# Mutating a nanobody against a DUF192 domain-containing protein

The starting design is a 113-residue nanobody that sits against a DUF192 domain-containing protein from Hyphomicrobiales, using its framework as well as all three CDRs.

Target sequence: MLLLLMTVISSGNPVFANADEVRILTKGGEHVFRTTVADTDDRRARGLMFRRSMAADDSMLFDFRSEQPVFFWMKNTFVPLDMIFVKSDGAIAHIHHDAVPQSETIIPSGQPVRYVLEVVAGTARRLGLVTGDRIVHPVIKP

Starting nanobody: EVQLVESGGGVVQPGGSLRLSCVASRIGFIIYHDAWYRQTPGNQRDWLATITLFGTTYYADSVKGRFTVSRDNAKNTVYLQMNSLRPEDTALYYCRDTLNFYWGQGTLVTVSS

The predicted pose of the binder on its target:
Amino acid sequence: MLLLLMTVISSGNPVFANADEVRILTKGGEHVFRTTVADTDDRRARGLMFRRSMAADDSMLFDFRSEQPVFFWMKNTFVPLDMIFVKSDGAIAHIHHDAVPQSETIIPSGQPVRYVLEVVAGTARRLGLVTGDRIVHPVIKP
Amino acid sequence: EVQLVESGGGVVQPGGSLRLSCVASRIGFIIYHDAWYRQTPGNQRDWLATITLFGTTYYADSVKGRFTVSRDNAKNTVYLQMNSLRPEDTALYYCRDTLNFYWGQGTLVTVSS
């Protein structure tokens, strides 16, 4: 029955299953985070502002819809964050560690990128993330 | 509260040139990092070019070599010089403050013979 081959896709999934999760693929393994996608101007501008706390497996995935230089800050942002800058194909291009809460210092992507993944500060070091590691989510098309 | 204001759009023949300007509507507001986008009906806004406060520039492949972004900090103005215009460049053109996410209302560029 050809429909039974499709059951492999639906039988549970070590690969990404839904838009509420993002996966980070490293040499040390696959790491799953809950995520909210910010793909409008208002959502990107607000980001994680005013959040009083953030769980270690929470994240926000910013989608700028095309590769372009992006600029971030920690204005009105109380949770310290790592900012992971990601190319359109899902490859990590640059990591800004330990962004300082409430700082208005501008953090550039350094090169054109399409996505930014924000996670709790220290996460990138804890997972050993490096340039070239990959981010997987339905909005990211390798 | 702050608005960016684009100007310089108009009708031009293929192969022609236009220069767009972007200024802030509020006195005392400094345009920091600025980007140009364009939009055709039914489509999302496409990024074209960015210029930083310090003059570093970035271009989308679709316009590289034809468009030049520049700034005059004494006038608090950002420019987009568009050369070798094609009918495909017909769009509503926006400037945007990349830090505060302010948009202008856009200026229409029509390239037709």

Numbering runs sequentially along each chain, not by an antibody scheme. All structures here are computed, and every statement about binding is a prediction drawn from them, not a measurement.

The binder's Trp47, Thr50 and Tyr58 gather around Pro69 in a target loop. Its His33 and Thr98 lie against target Phe71, and its Tyr32 and Leu99 against target Ile106. Framework Tyr37 and Gln44 hydrogen-bond to target Gln68 and Arg65, respectively. On a target helix, Asp41 takes a salt bridge from the binder's Arg96 and a hydrogen bond from its Trp103.

## His33→Pro

In the His33→Pro mutant, predicted binding is far stronger than in the starting design. The CDR1 histidine rested on target Phe71, whereas proline makes no lasting contact. The pose shifts, bringing the binder's Thr50, Thr52 and Leu99 onto Phe71 at the cost of some framework packing against target Asp41, Arg65 and Glu67. The gain probably comes from this reseating. Pro33 is carried forward.

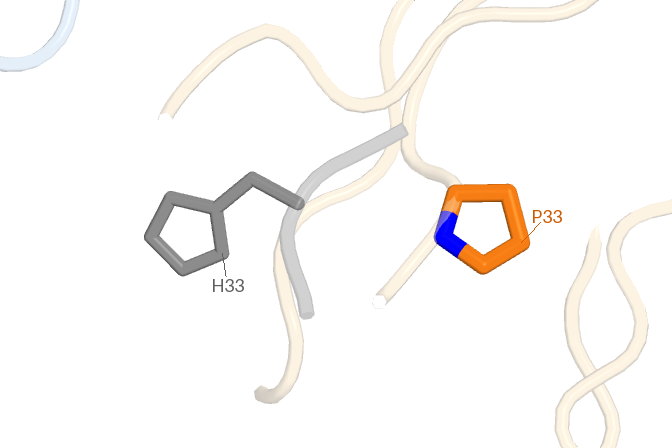
His33→Pro, with the old binder laid onto the new pose, the old side chain gray and the new one orange; target residues, blue in close-ups, are too distant to appear here. Only one of the repeated predictions is pictured each time, with dashes for its possible hydrogen bonds; the description keeps to bonds found in a majority of the models.

## Thr98→Glu

Should the binder carry Thr98→Glu, its affinity is expected to fall sharply. In the best design so far, this CDR3 threonine only grazes target Phe71, and with glutamate the binder cannot be placed reliably. So light a contact hardly explains the loss, though a longer, charged side chain may be unwelcome beside the ring.

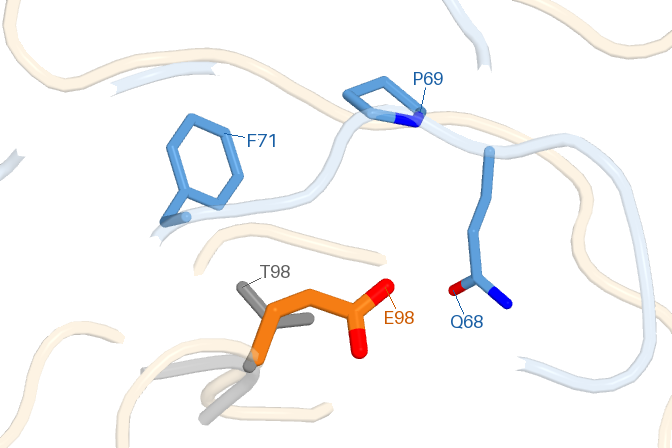
Thr98→Glu, with target Gln68, Pro69 and Phe71.

## Leu99→Asp

The model says Leu99→Asp greatly weakens the interface. Leu99, in CDR3, nestles against target Phe71, Trp73 and Ile106, while the mutant has no dependable pose. Aspartate is short and costly to strip of water, which likely makes it a poor partner for this hydrophobic patch.

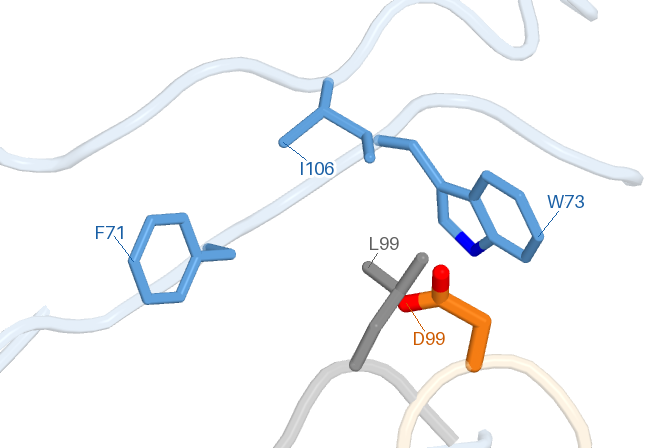
Leu99→Asp, with target Phe71, Trp73 and Ile106.

## Leu99→Met

The Leu99→Met substitution reduces predicted affinity. Methionine reaches the same target residues as leucine, but the binder's Phe101 loses touch with target Phe64. Hydrophobicity alone seems insufficient: leucine's compact, branched shape may seat CDR3 better than a flexible chain does.

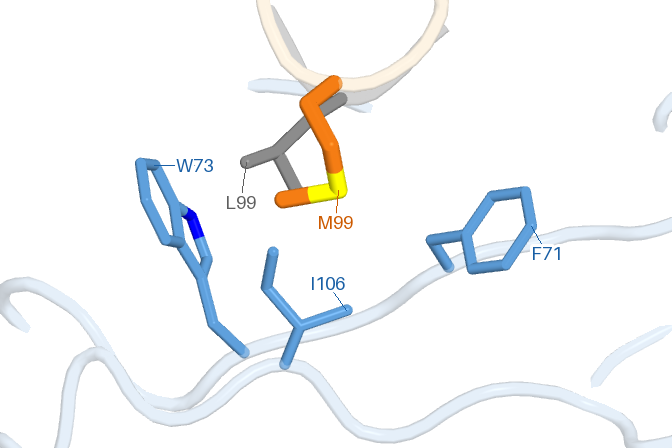
Leu99→Met, with target Phe71, Trp73 and Ile106.

## Phe101→Glu

With Phe101→Glu, the modelled grip on the target loosens drastically. The CDR3 ring lay across Asp41, Arg44 and Ala45 of the target helix and reached Phe64, but no convincing complex emerges with glutamate. Losing that broad packing surface while bringing an acid near Asp41 is a plausible cause.

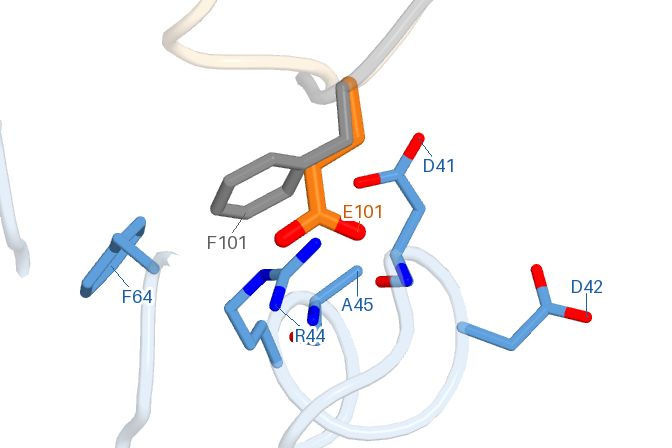
Phe101→Glu laid onto the earlier pose, with target Asp41, Asp42, Arg44, Ala45 and Phe64.

## Arg96→Glu

In the Arg96→Glu mutant, computed binding is far weaker than in the best design so far. Arg96, in CDR3, pairs with target Asp41 while sitting close to the like-charged target Arg44. Reversing its charge leaves the pose uncertain, suggesting that the salt bridge matters more than any repulsion from Arg44.

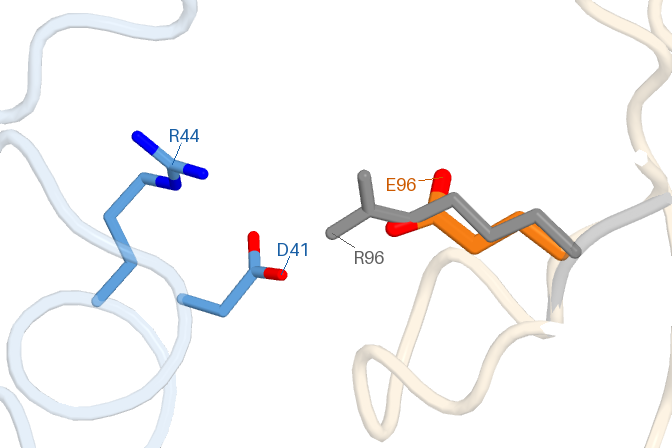
Arg96→Glu, with target Asp41 and Arg44.

## Phe101→Trp

Should the binder carry Phe101→Trp, its predicted affinity drops steeply. Tryptophan is still aromatic, yet the mutant finds no reliable placement. The space that phenylalanine fills between the target helix and Phe64 may not accommodate a double ring.

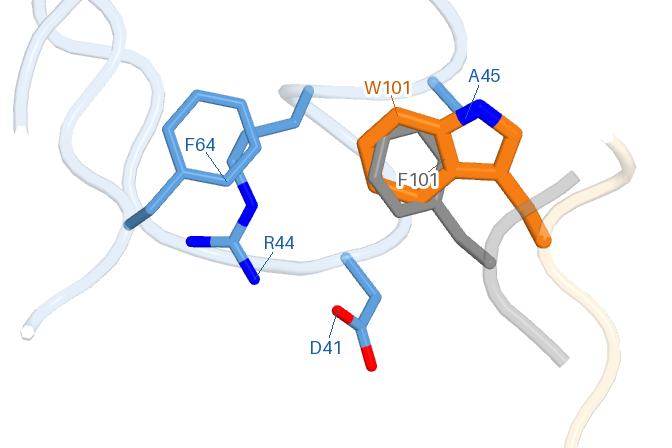
Phe101→Trp, with target Asp41, Arg44, Ala45 and Phe64.

## Tyr58→Lys/Leu99→Glu

The model has Tyr58→Lys/Leu99→Glu weakening the interface severely. Charges replace both the CDR2 ring on target Pro69 and the leucine on the hydrophobic patch, and no trustworthy pose remains. The result echoes aspartate at 99, but the loss cannot be assigned to either mutation alone.

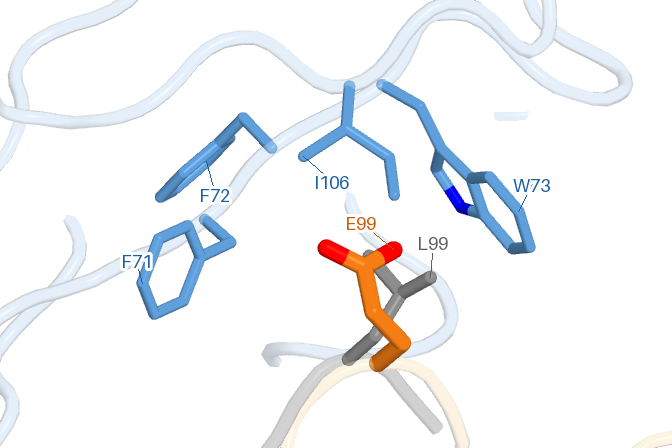
Leu99→Glu in the double mutant, laid onto the earlier pose, with target Phe71, Phe72, Trp73 and Ile106.

## Thr50→Leu/Arg96→Glu

Together, Thr50→Leu/Arg96→Glu greatly reduce predicted affinity. Thr50, in CDR2, lay against target Pro69 and Phe71, and Arg96 held Asp41; the mutant's contacts are too uncertain to read. Since Glu96 alone already unsettles the complex, we learn little about leucine at 50.

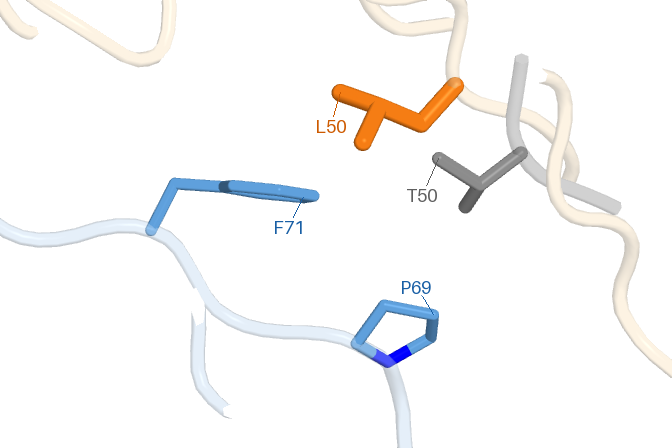
Thr50→Leu in the double mutant, with target Pro69 and Phe71.

## Leu99→Trp

The computed grip of the Leu99→Trp mutant is much looser. Leucine's packing on target Phe71, Trp73 and Ile106 gives way to an ill-defined pose. Tryptophan offers ample nonpolar surface, so its bulk is the likelier problem.

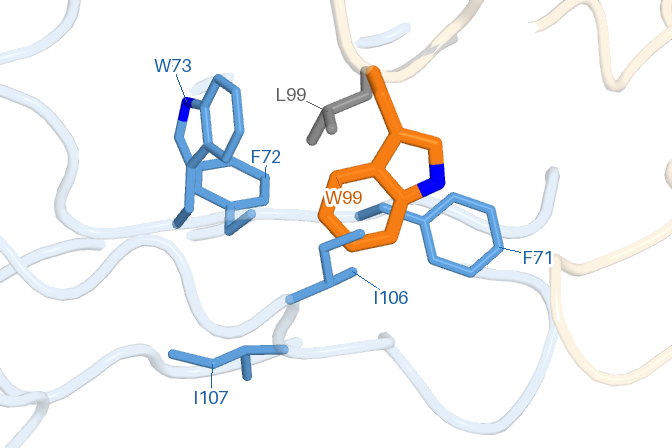
Leu99→Trp laid onto the earlier pose, with target Phe71, Phe72, Trp73, Ile106 and Ile107.

## Asn100→Ser

In the Asn100→Ser mutant, predicted binding is far weaker than in the best design so far. Asn100 merely brushes target Trp73, yet with serine the binder has no reliable pose. The contacts do not explain this; perhaps asparagine helps shape CDR3.

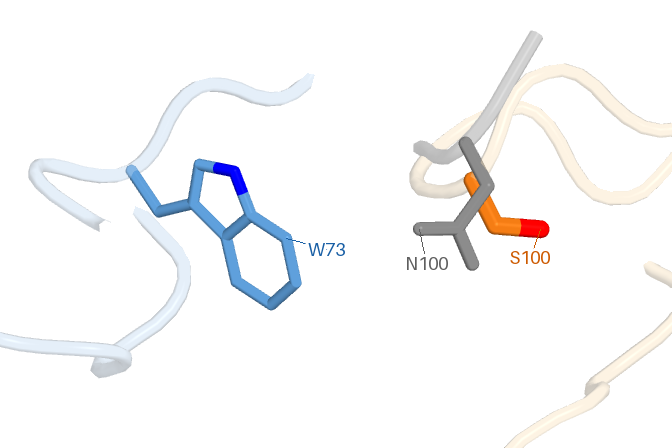
Asn100→Ser, with target Trp73.

## Tyr58→Trp/Phe101→Tyr

Should the binder carry Tyr58→Trp/Phe101→Tyr, its affinity is predicted to rise substantially. Tyr58 touched only target Pro69 in the Pro33 design, whereas Trp58 spans Pro69 and Pro112. Tyr101 keeps phenylalanine's contacts on the target helix but not the one with Phe64. This mutant alone cannot apportion the credit. Both mutations join Pro33 in the best design so far.

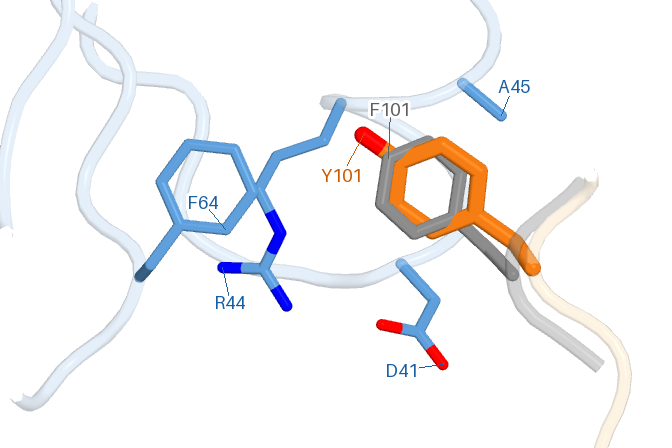
Phe101→Tyr in the double mutant, with target Asp41, Arg44, Ala45 and Phe64.

## Tyr101→Phe

The model says Tyr101→Phe leaves the interface about as strong as before. Phenylalanine keeps the helix contacts and regains target Phe64, so the hydroxyl appears dispensable. This reversion points to Trp58 as the source of the preceding gain, plausibly because a broad indole packs well against proline rings. The design retains Tyr101.

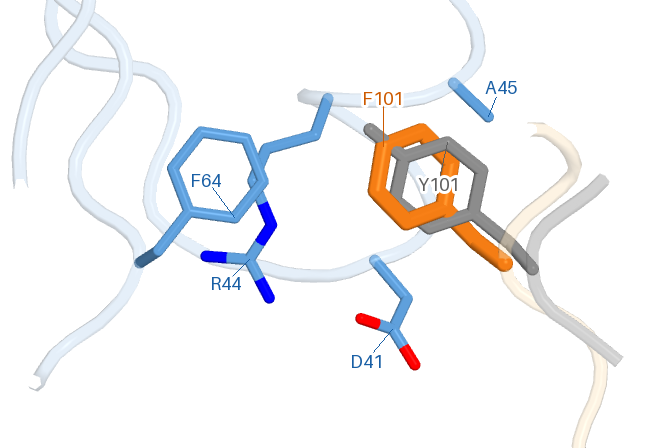
Tyr101→Phe, with target Asp41, Arg44, Ala45 and Phe64.

## Tyr101→His

The Tyr101→His substitution sharply reduces computed affinity. Where tyrosine covered target Asp41, Arg44 and Ala45, histidine meets only Ala45. Its smaller, more polar ring apparently covers too little of the helix.

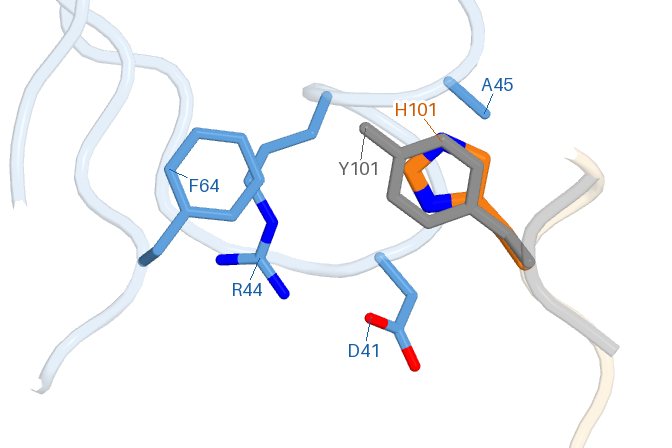
Tyr101→His, with target Asp41, Arg44, Ala45 and Phe64.

## Leu99→Phe

With Leu99→Phe, the predicted grip slackens greatly. In the best design so far, leucine contacts target Phe71, Phe72, Trp73 and Ile106. Phenylalanine keeps only Trp73 and Ile106, and the binder's Thr50 also comes off Phe71. As with methionine and tryptophan, the patch seems to discriminate by shape.

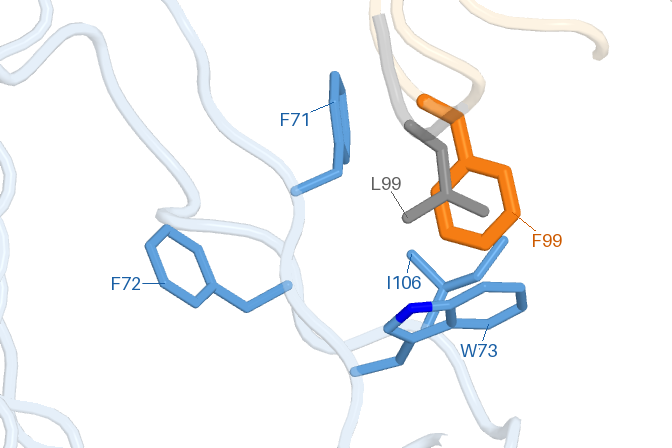
Leu99→Phe, with target Phe71, Phe72, Trp73 and Ile106.

## Tyr32→Arg

In the Tyr32→Arg mutant, modelled binding is stronger than in the best design so far. By this stage the CDR1 tyrosine has no persistent target contact, and arginine only skims target Ile106. That does not account for the improvement, and no new salt bridge appears. Arg32 is carried forward.

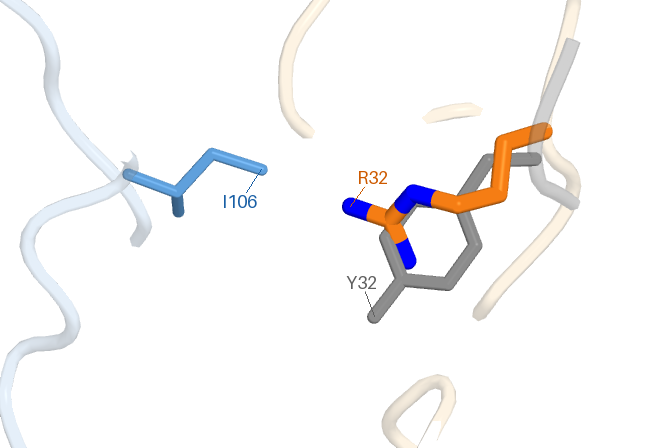
Tyr32→Arg, with target Ile106.

## Tyr101→Arg

Should the binder carry Tyr101→Arg, its affinity is expected to fall a long way. In the Arg32 design, tyrosine lies against target Asp41, Arg44, Ala45 and Phe64. Arginine instead meets Ala45 and Trp73, while the binder's Thr50 and Thr52 lose target Phe71. The binder's Arg96 is no longer close to target Arg44, but any relief from repulsion seems outweighed by the lost packing.

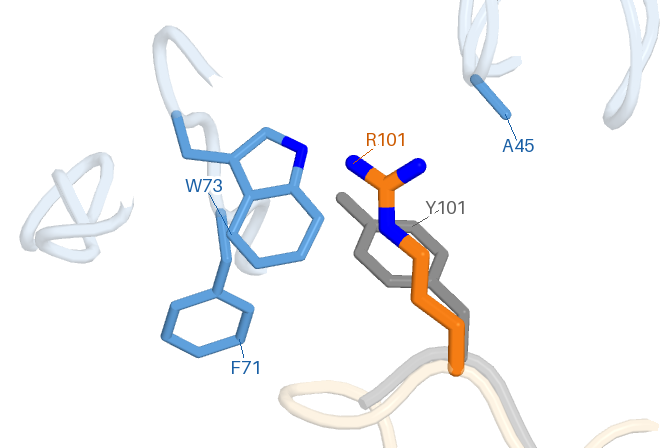
Tyr101→Arg, with the old binder laid onto the new pose, and target Ala45, Phe71 and Trp73.

## The final design

The best design overall carries Tyr32→Arg/His33→Pro/Tyr58→Trp/Phe101→Tyr. Its interface is modelled with confidence, and it is predicted to bind far better than the starting nanobody.

Final sequence: EVQLVESGGGVVQPGGSLRLSCVASRIGFIIRPDAWYRQTPGNQRDWLATITLFGTTWYADSVKGRFTVSRDNAKNTVYLQMNSLRPEDTALYYCRDTLNYYWGQGTLVTVSS

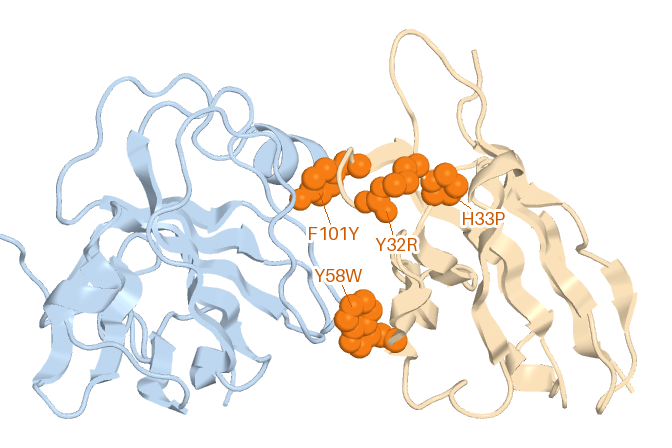
The whole final complex, with the target pale blue, the binder pale orange and side chains that differ from the start as orange spheres.

## What this target wants from a binder

The predictions favor closely fitted nonpolar packing on the target's loops. Binder position 99 wants leucine against target Phe71, Phe72, Trp73 and Ile106: methionine fares worse, and aspartate or an aromatic ring much worse. Tryptophan is preferred to tyrosine at 58, where it spans target Pro69 and Pro112. The binder's Tyr37, Trp47, Thr50 and Thr52 complete the surface facing target Gln68, Pro69 and Phe71, though none is tested alone.

At the target helix, the predictions favor Arg96 paired with target Asp41, alongside the hydrogen bond from the binder's Trp103. Position 101 wants a single six-membered aromatic ring, either phenylalanine or tyrosine. Avoid histidine, tryptophan, arginine and glutamate there, and avoid reversing the charge at 96.

Binder residues with little direct contact matter too. The predictions favor Arg32 and Pro33 in CDR1, and in CDR3 they favor Thr98 over glutamate and Asn100 over serine, so a light contact is no guarantee that a position is free to change.